Q: The target is the bacterial CheY-P phosphatase CheX: MKAEYINPFVSAAIDVFSTMLQCELTRGKLTIGNGAQPTMDISGVIGLSGRATGTVVLSLDRAVALSATEILLSQKCDSIDGDVIDAVGELTNMVAGRAKAGLEHLAMSLALPTVITGKNHVISFGSATQTLAIPFTCEWGGAVLEVGLVESPEVAAESMLAGAGATA

The starting nanobody, numbered sequentially like the target, is: QVQLVESGGGLVQAGGSLRLSCGASGTISSFNIMGWYRQASGKQRELVASITKSGRTKYADSVKGRFTISRDNAKNTVYLQMNSLKPEDTAVYYCKATLFNSYGMYDYWGQGTQVTVSS

Computed backbone of the complex, before any changes:
């Protein structure tokens, strides 16, 4: 994955938390990922497809997920339930959607989000996909954004013989 | 374009019951929150009850134990069962629905239905 492709996702995460949750994320050190191995409690997973394919994973501490859901629904949240799962899915969708707008040349579409719960769960990308991960902190706790994005191998493999001709 | 349509309002004697309904058209998306607000003459609009997609509920203290909110996610419809009605429940009742998507949070309001409780 090109390192520059993570920047729209980082900007989108900060923007979504600030505008939707009134919560300021502080970014930490970018790392090369191979699936998050944190003590996170809930993750939103969303696929991207188009001129590039990939996966976005937004992982949240329990406290972050509960506090975010409480803001979005204007209701107290004290357990991870269907509302919290749905809110994490929608936050992941918002992050991926805003990041996609900053990558219009890739003409990507979003899949429906999948949400994974459980202490110390591990989400692994395939070994052929290099990912980039960035941790965040905020007043409620920690979050991790992990992105693996690569140009479609079918387009790259076939287009060497076909030449140019597509419209922009 | 999303439209919310309330029904079930009317005139009822104190101690009576009414059931309000609110259906949505113009979208197939399931709303994250649906609820009821009311506005009595000369007062600010206030929350009566709300319900999330998974069934979490919130009630105003003045209606707790008398009113029950429910929803049908497949029909995008929210209901308010109002029992033991009092004259102070007289108001215009508004349906509200909230949707999250990639671009943000959107609120939708119905036009309201009158509830009048006579003594």
């Amino acid at each position: 994955m090109k390192a520059e492709y993570i920047n729209p996702f980082v900007s989108a995460a900060i923007d979504v938390f600030s505008t939707m949750l009134q919560c300021e994320l502080t970014r930490g050190k970018l790392t090369i990922g191979n699936g998050a191995q944190p003590t996170m409690d809930i993750s939103g997973v969303i696929g991207l497809s188009g001129r590039a394919t990939g996966t976005v994973v937004l992982s949240l501490d329990r406290a972050v997920a509960l506090s975010a859901t409480e803001i979005l629904l204007s209701q107290k949240c004290d357990s991870i339930d269907g509302d919290v799962i749905d809110a994490v899915g929608e936050l992941t969708n918002m992050v991926a959607g805003r990041a996609k707008a900053g990558l219009e040349h890739l003409a990507m579409s979003l899949a429906l989000p999948t949400v994974i719960t459980g202490k110390n769960h591990v989400i692994s990308f395939g070994s052929a996909t290099q990912t980039l991960a960035i941790p965040f902190t905020c007043e409620w706790g920690g979050a991790v954004l992990e992105v693996g994005l690569v140009e479609s191998p079918e387009v790259a493999a076939e287009s060497m013989l076909a030449g140019a001709g597509a419209t922009a | 374009q999303v439209q919310l349509v309330e029904s079930g309002g009317g005139l009822v004697q104190a101690g009576g019951s009414l059931r309000l309904s609110c259906g949505a058209s113009g979208t197939i998306s399931s709303f994250n929150i649906m609820g009821w607000y009311r506005q009595a003459s000369g007062k600010q609009r206030e929350l009566v009850a709300s319900i999330t997609k998974s069934g979490r509920t919130k009630y105003a203290d003045s209606v707790k134990g008398r009113f029950t909110i429910s929803r049908d996610n497949a029909k995008n419809t929210v209901y308010l069962q109002m029992n033991s009605l009092k004259p102070e429940d007289t108001a215009v009742y508004y349906c509200k629905a909230t949707l999250f998507n990639s671009y943000g949070m959107y609120d939708y309001w119905g036009q309201g239905t009158q509830v009048t409780v006579s003594s």

A: All structures and binding effects here are computed predictions, not measurements.

Q: After the binder replacement Tyr103His, is the nanobody predicted to attach better than the starting reference?

A: No, about as before. Tyr103 in CDR3 has no stable contact with the target, and histidine only grazes the target's Arg98. Neither ring seems to contribute much, and the reference stays.

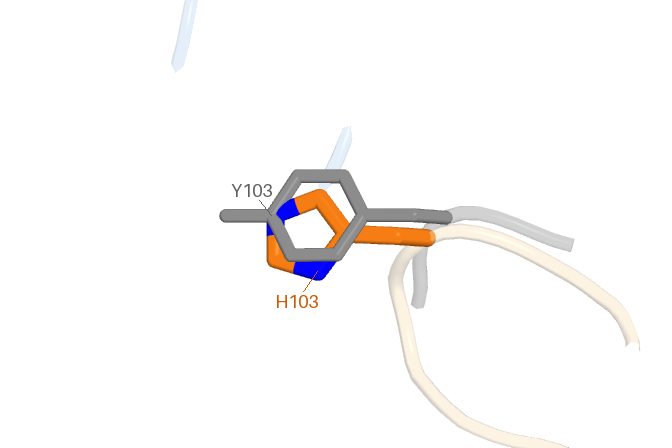
Tyr103His, with no target residue near enough to draw; close-ups show old side chains in gray, new ones in orange and target residues in blue. The close-ups each come from a single predicted structure, whose polar contacts are dashed; some don't hold up in repeat predictions, and the text doesn't count them.

Q: Does Ser54Phe weaken the predicted interaction?

A: Yes, greatly. Ser54 in CDR2 sits against the target's helical Asp83 and hydrogen-bonds to it through both backbone and side chain. The variant yields no reliable pose, so its contacts are unknown. A bulky ring without a hydroxyl probably suits this close polar site poorly.

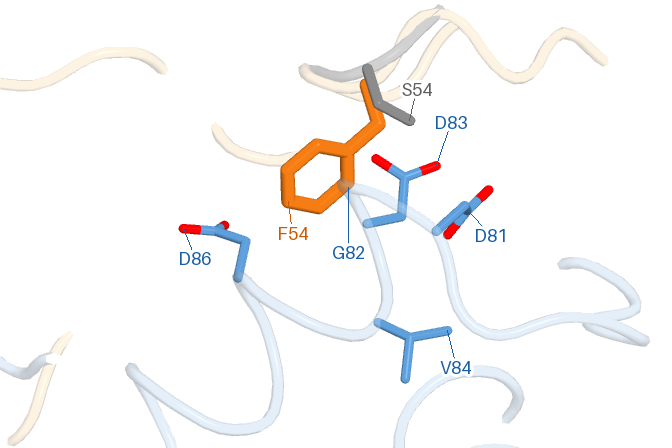
Ser54Phe laid onto the earlier pose, near target residues Asp81, Gly82, Asp83 and Asp86.

Q: Is Thr57Lys predicted to bind better than the reference, worse or the same?

A: About the same. At this CDR2 position, threonine and lysine both merely brush the target's Gln75. The added charge finds no partner, and the replacement is not kept.

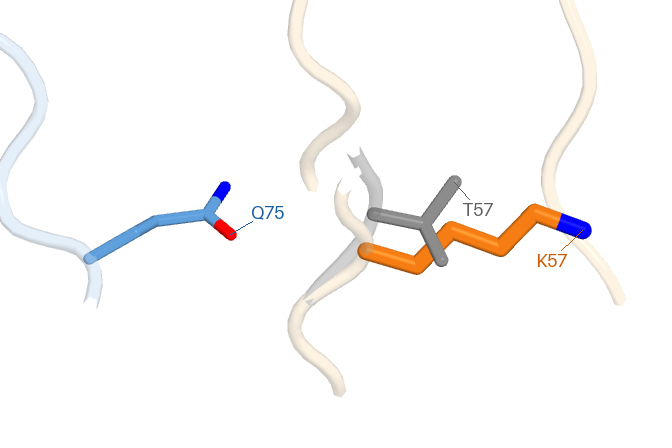
Thr57Lys beside the target's Gln75.

Q: With Phe100Leu+Met105Lys, is the binder expected to attach better?

A: Yes, far better, and this becomes the reference. Both positions are in CDR3. Phe100 rests against the target's Leu72, Leu73 and Glu90, and the smaller leucine retains Leu72 and Glu90. Met105 only skims the target's Met20 and Leu72, whereas lysine hydrogen-bonds to the Leu72 backbone. A better fit and a new polar anchor are both plausible, but this round cannot separate them.

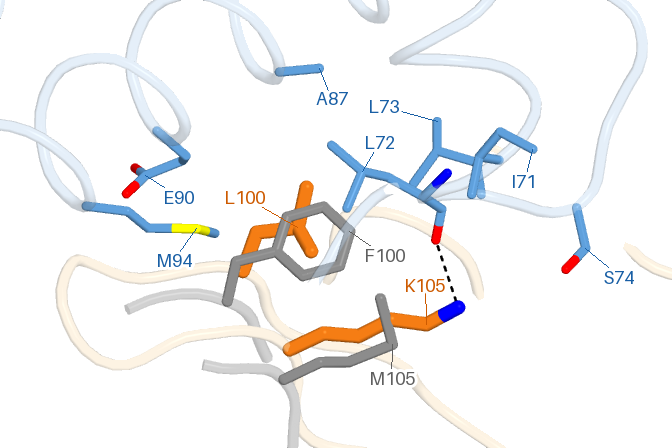
Phe100Leu+Met105Lys among target residues including Leu72, Leu73 and Glu90.

Q: Does Leu100Ala+Gly104Asp weaken the modelled interaction?

A: Yes, severely, and no dependable pose emerges. In the reference, Leu100 lies against the target's Leu72 and Glu90, while Gly104 lightly touches its Met20 and Met94. Alanine may leave a gap, and aspartate may force a charge against nonpolar surface. Either or both could be responsible.

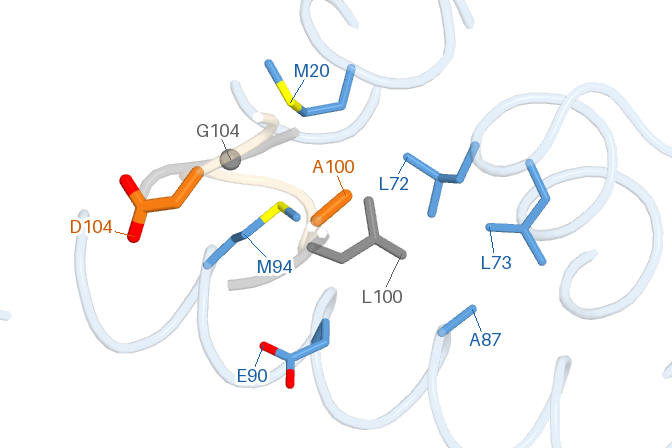
Leu100Ala+Gly104Asp laid onto the earlier pose, near the target's Met20, Leu72, Glu90 and Met94.

Q: Is Asn32Leu better, worse or the same for predicted binding?

A: Far worse. Asn32 in CDR1 has no lasting target contact, while leucine nestles against the target's Leu72 and Leu73. The binder's Ser54 also gains contact with Gly82, but its Lys53 loses a salt bridge to the target's Asp86. The new hydrophobic contact may come at the cost of CDR2's placement.

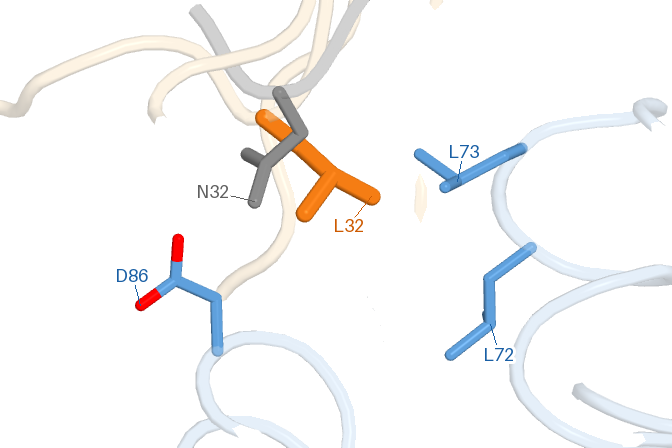
Asn32Leu with the target's Leu72, Leu73 and Asp86.

Q: After Arg56Met, is the binder predicted to attach better?

A: No, about as before, so the reference stands. Arg56 in CDR2 forms salt bridges with the target's Asp81 and Asp83, bonds to the Lys76 backbone and leans on Cys77. Methionine gives these up and makes a backbone hydrogen bond to Gln75. Elsewhere, the binder's Ile33 gains contact with Gln75, and its Lys105 with Leu72 and the Ile71 backbone. These gains may offset the losses.

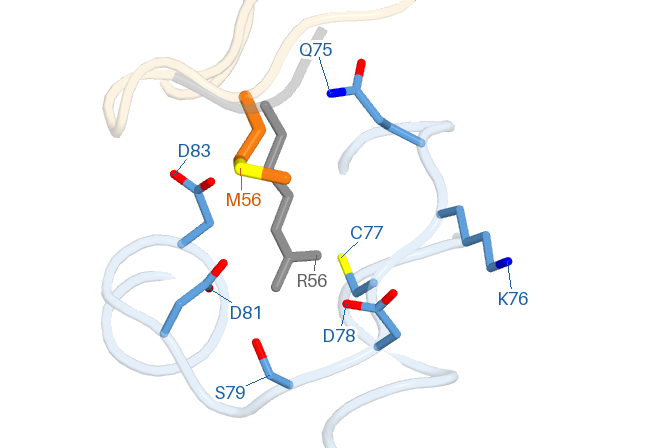
Arg56Met beside the target's Gln75, Lys76, Cys77, Asp81 and Asp83.

Q: Does Thr52Asn weaken the computed interaction?

A: Yes, by a large margin. Thr52 in CDR2 hydrogen-bonds to the target's Asp83 and fits against both Asp83 and Leu73. Asparagine keeps the Asp83 contacts but loses Leu73. The binder also loses two other links to Asp83, the Ser54 backbone bond and the Arg56 salt bridge. Threonine's compact, branched shape probably helps position its neighbours.

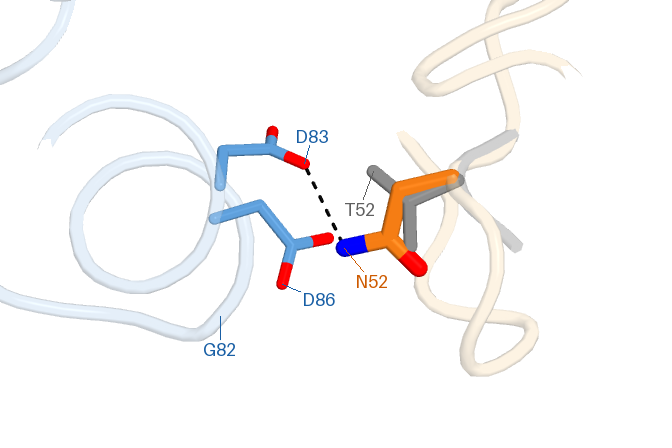
Thr52Asn near the target's Gly82, Asp83 and Asp86, with the old binder laid onto the new pose.

Q: How does Ser54Leu compare with the reference in predicted binding?

A: It is worse. Leucine rests on the target's Gly82 and loses serine's hydrogen bonds to Asp83. The salt bridges from binder Lys53 to Asp86 and binder Arg56 to Asp83 also disappear. New bonds from the binder's Lys105 to Ser74 and the Ile71 backbone evidently do not compensate. As with phenylalanine, a larger nonpolar group seems to disrupt this acidic site's bonding.

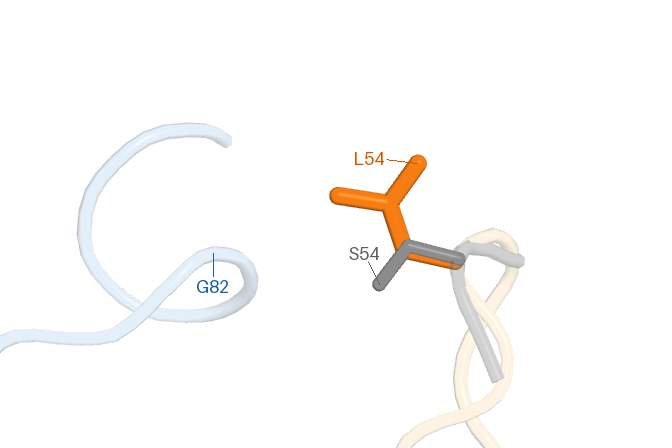
Ser54Leu beside the target's Gly82, with the old binder laid onto the new pose.

Q: With Arg56Asn, is the binder expected to attach better?

A: Yes, it attaches better in the prediction and becomes the reference. Asparagine trades arginine's salt bridges for hydrogen bonds to the same target residues, Asp81 and Asp83. It loses Lys76 and Cys77 but bonds to Gln75 through its backbone. The binder's Ser54 gains a bond to the Asp83 backbone, while its Ile33 and Lys105 settle against Gln75 and Leu72, respectively. Methionine makes some of these gains too, so asparagine's advantage may lie in also keeping both aspartates engaged.

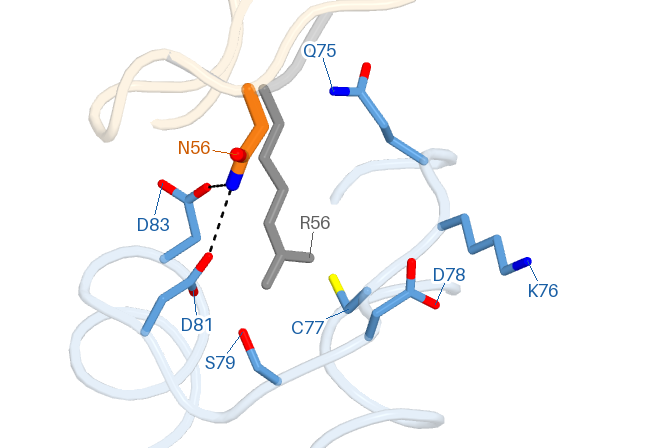
Arg56Asn beside the target's Gln75, Lys76, Cys77, Asp81 and Asp83.

Q: Does Ser50Tyr+Thr57Ser weaken the predicted interaction?

A: Yes, markedly. In CDR2, Ser50's hydrogen bond to the target's Gln75 gives way to tyrosine pressing against it, and position 57 loses its faint Gln75 contact. The pose shifts, separating Ile33 from Gln75 and breaking the bonds from Asn56 to Gln75 and Ser54 to the Asp83 backbone. Crowding by tyrosine is plausible, though neither replacement is tested alone.

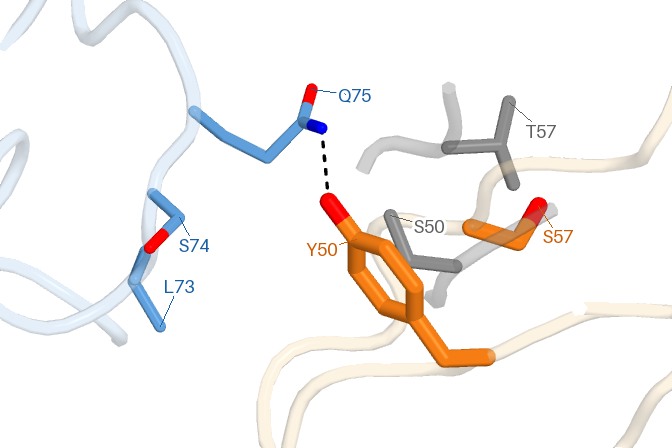
Ser50Tyr+Thr57Ser with the target's Leu73, Ser74 and Gln75.

Q: Is Lys105Ser predicted to bind better, worse or the same?

A: Worse. Lys105 lies along the target's Leu72 and hydrogen-bonds to its backbone, whereas serine only brushes Met20, Leu72 and Met94. Serine is probably too short to make that bond, and methionine lacks a side-chain donor. Lysine offers both reach and a donor.

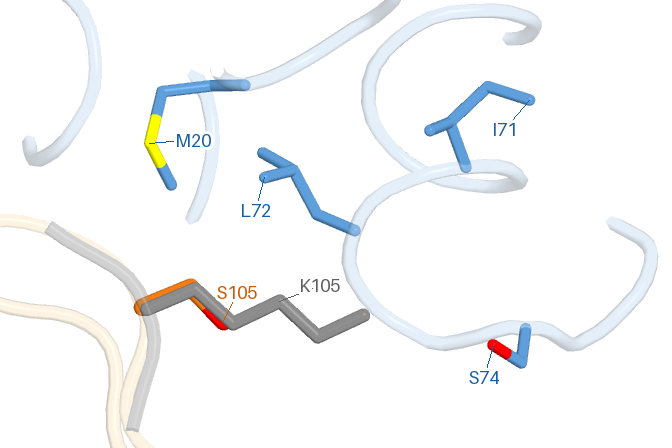
Lys105Ser near the target's Met20, Ile71, Leu72 and Ser74.

Q: After Ser102Gly, does the binder attach better in the model?

A: Yes, it attaches better, and the replacement joins the reference. Ser102 in CDR3 touches the target's Asn93, while glycine instead makes a backbone hydrogen bond to the helical Glu90. Glycine's flexibility and lack of a side chain may let the loop turn its backbone toward that carboxylate.

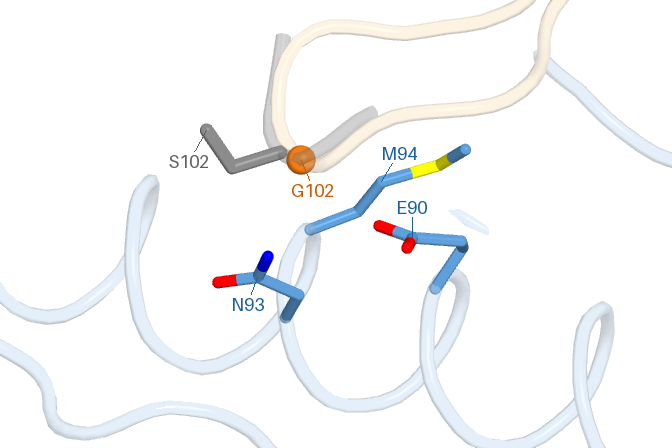
Ser102Gly with the target's Glu90, Asn93 and Met94.

Q: Does Ser54Thr+Lys58Leu weaken the modelled interaction?

A: Yes, it weakens it. Threonine keeps two of serine's hydrogen bonds to the target's Asp83 and presses on Gly82 and Asp83, but loses the bond to the Asp83 backbone. Leucine at 58, also in CDR2, makes fuller contact with the target's Gln75 than lysine does. The extra methyl at 54 may crowd the site, but the effects cannot be separated.

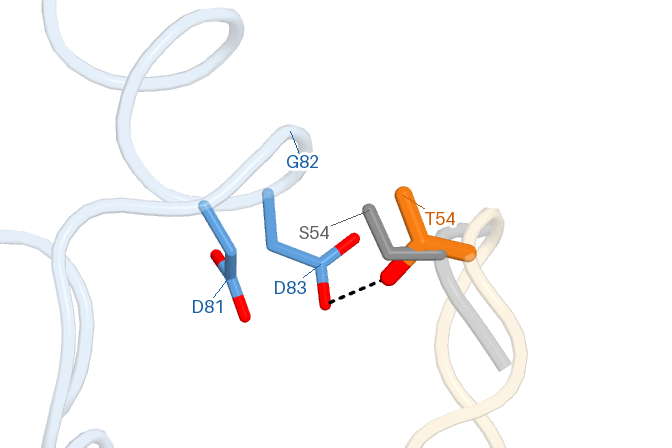
Ser54Thr beside the target's Asp81, Gly82 and Asp83.

Q: Is Thr98Lys better, worse or the same for predicted binding?

A: Worse. Thr98 in CDR3 just grazes the target's Leu72, and lysine reaches Leu73. However, the binder's Lys105 loses both its hydrogen bond and its packing with Leu72. A second long, positive side chain may displace the more useful one.

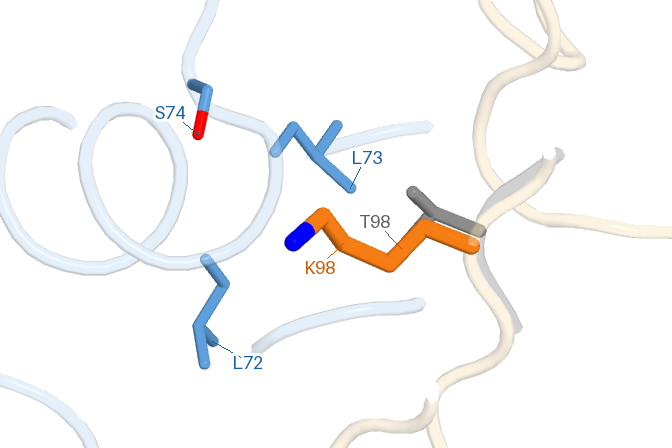
Thr98Lys near the target's Leu72, Leu73 and Ser74.

Q: Which design comes out best overall?

A: The one carrying Arg56Asn+Phe100Leu+Ser102Gly+Met105Lys, which is predicted to bind far better than the start, with a confidently modelled interface.

Its sequence is: QVQLVESGGGLVQAGGSLRLSCGASGTISSFNIMGWYRQASGKQRELVASITKSGNTKYADSVKGRFTISRDNAKNTVYLQMNSLKPEDTAVYYCKATLLNGYGKYDYWGQGTQVTVSS

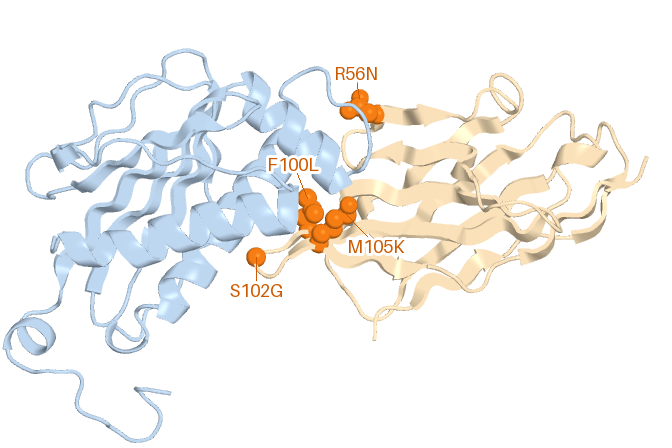
The final complex, with the target pale blue, the binder pale orange and side chains that differ from the start as orange spheres.

Q: What does this target want from a binder?

A: The predictions favor compact polar side chains in CDR2 around the target's Asp81 and Asp83: threonine at 52, serine at 54 and asparagine at 56. The binder's Lys53 supplies a salt bridge to Asp86, its Ser50 bonds to Gln75, and its Ile33 covers Leu73 and Gln75.

In CDR3, they favor a long hydrogen-bond donor, Lys105, reaching the target's Leu72 backbone, and Gly102 presenting its backbone to Glu90. Leu100 provides nonpolar contact with Leu72, Ala87 and Glu90, though its own contribution is never isolated.

They disfavor bulky nonpolar residues at binder position 54, asparagine at 52, leucine at 32, lysine at 98 and serine at 105. Tyrosine at 50, alanine at 100, aspartate at 104 and leucine at 58 are suspect only as members of pairs. Above all, they argue against adding a contact that costs the existing links to the target's Asp83, Asp86 or Leu72.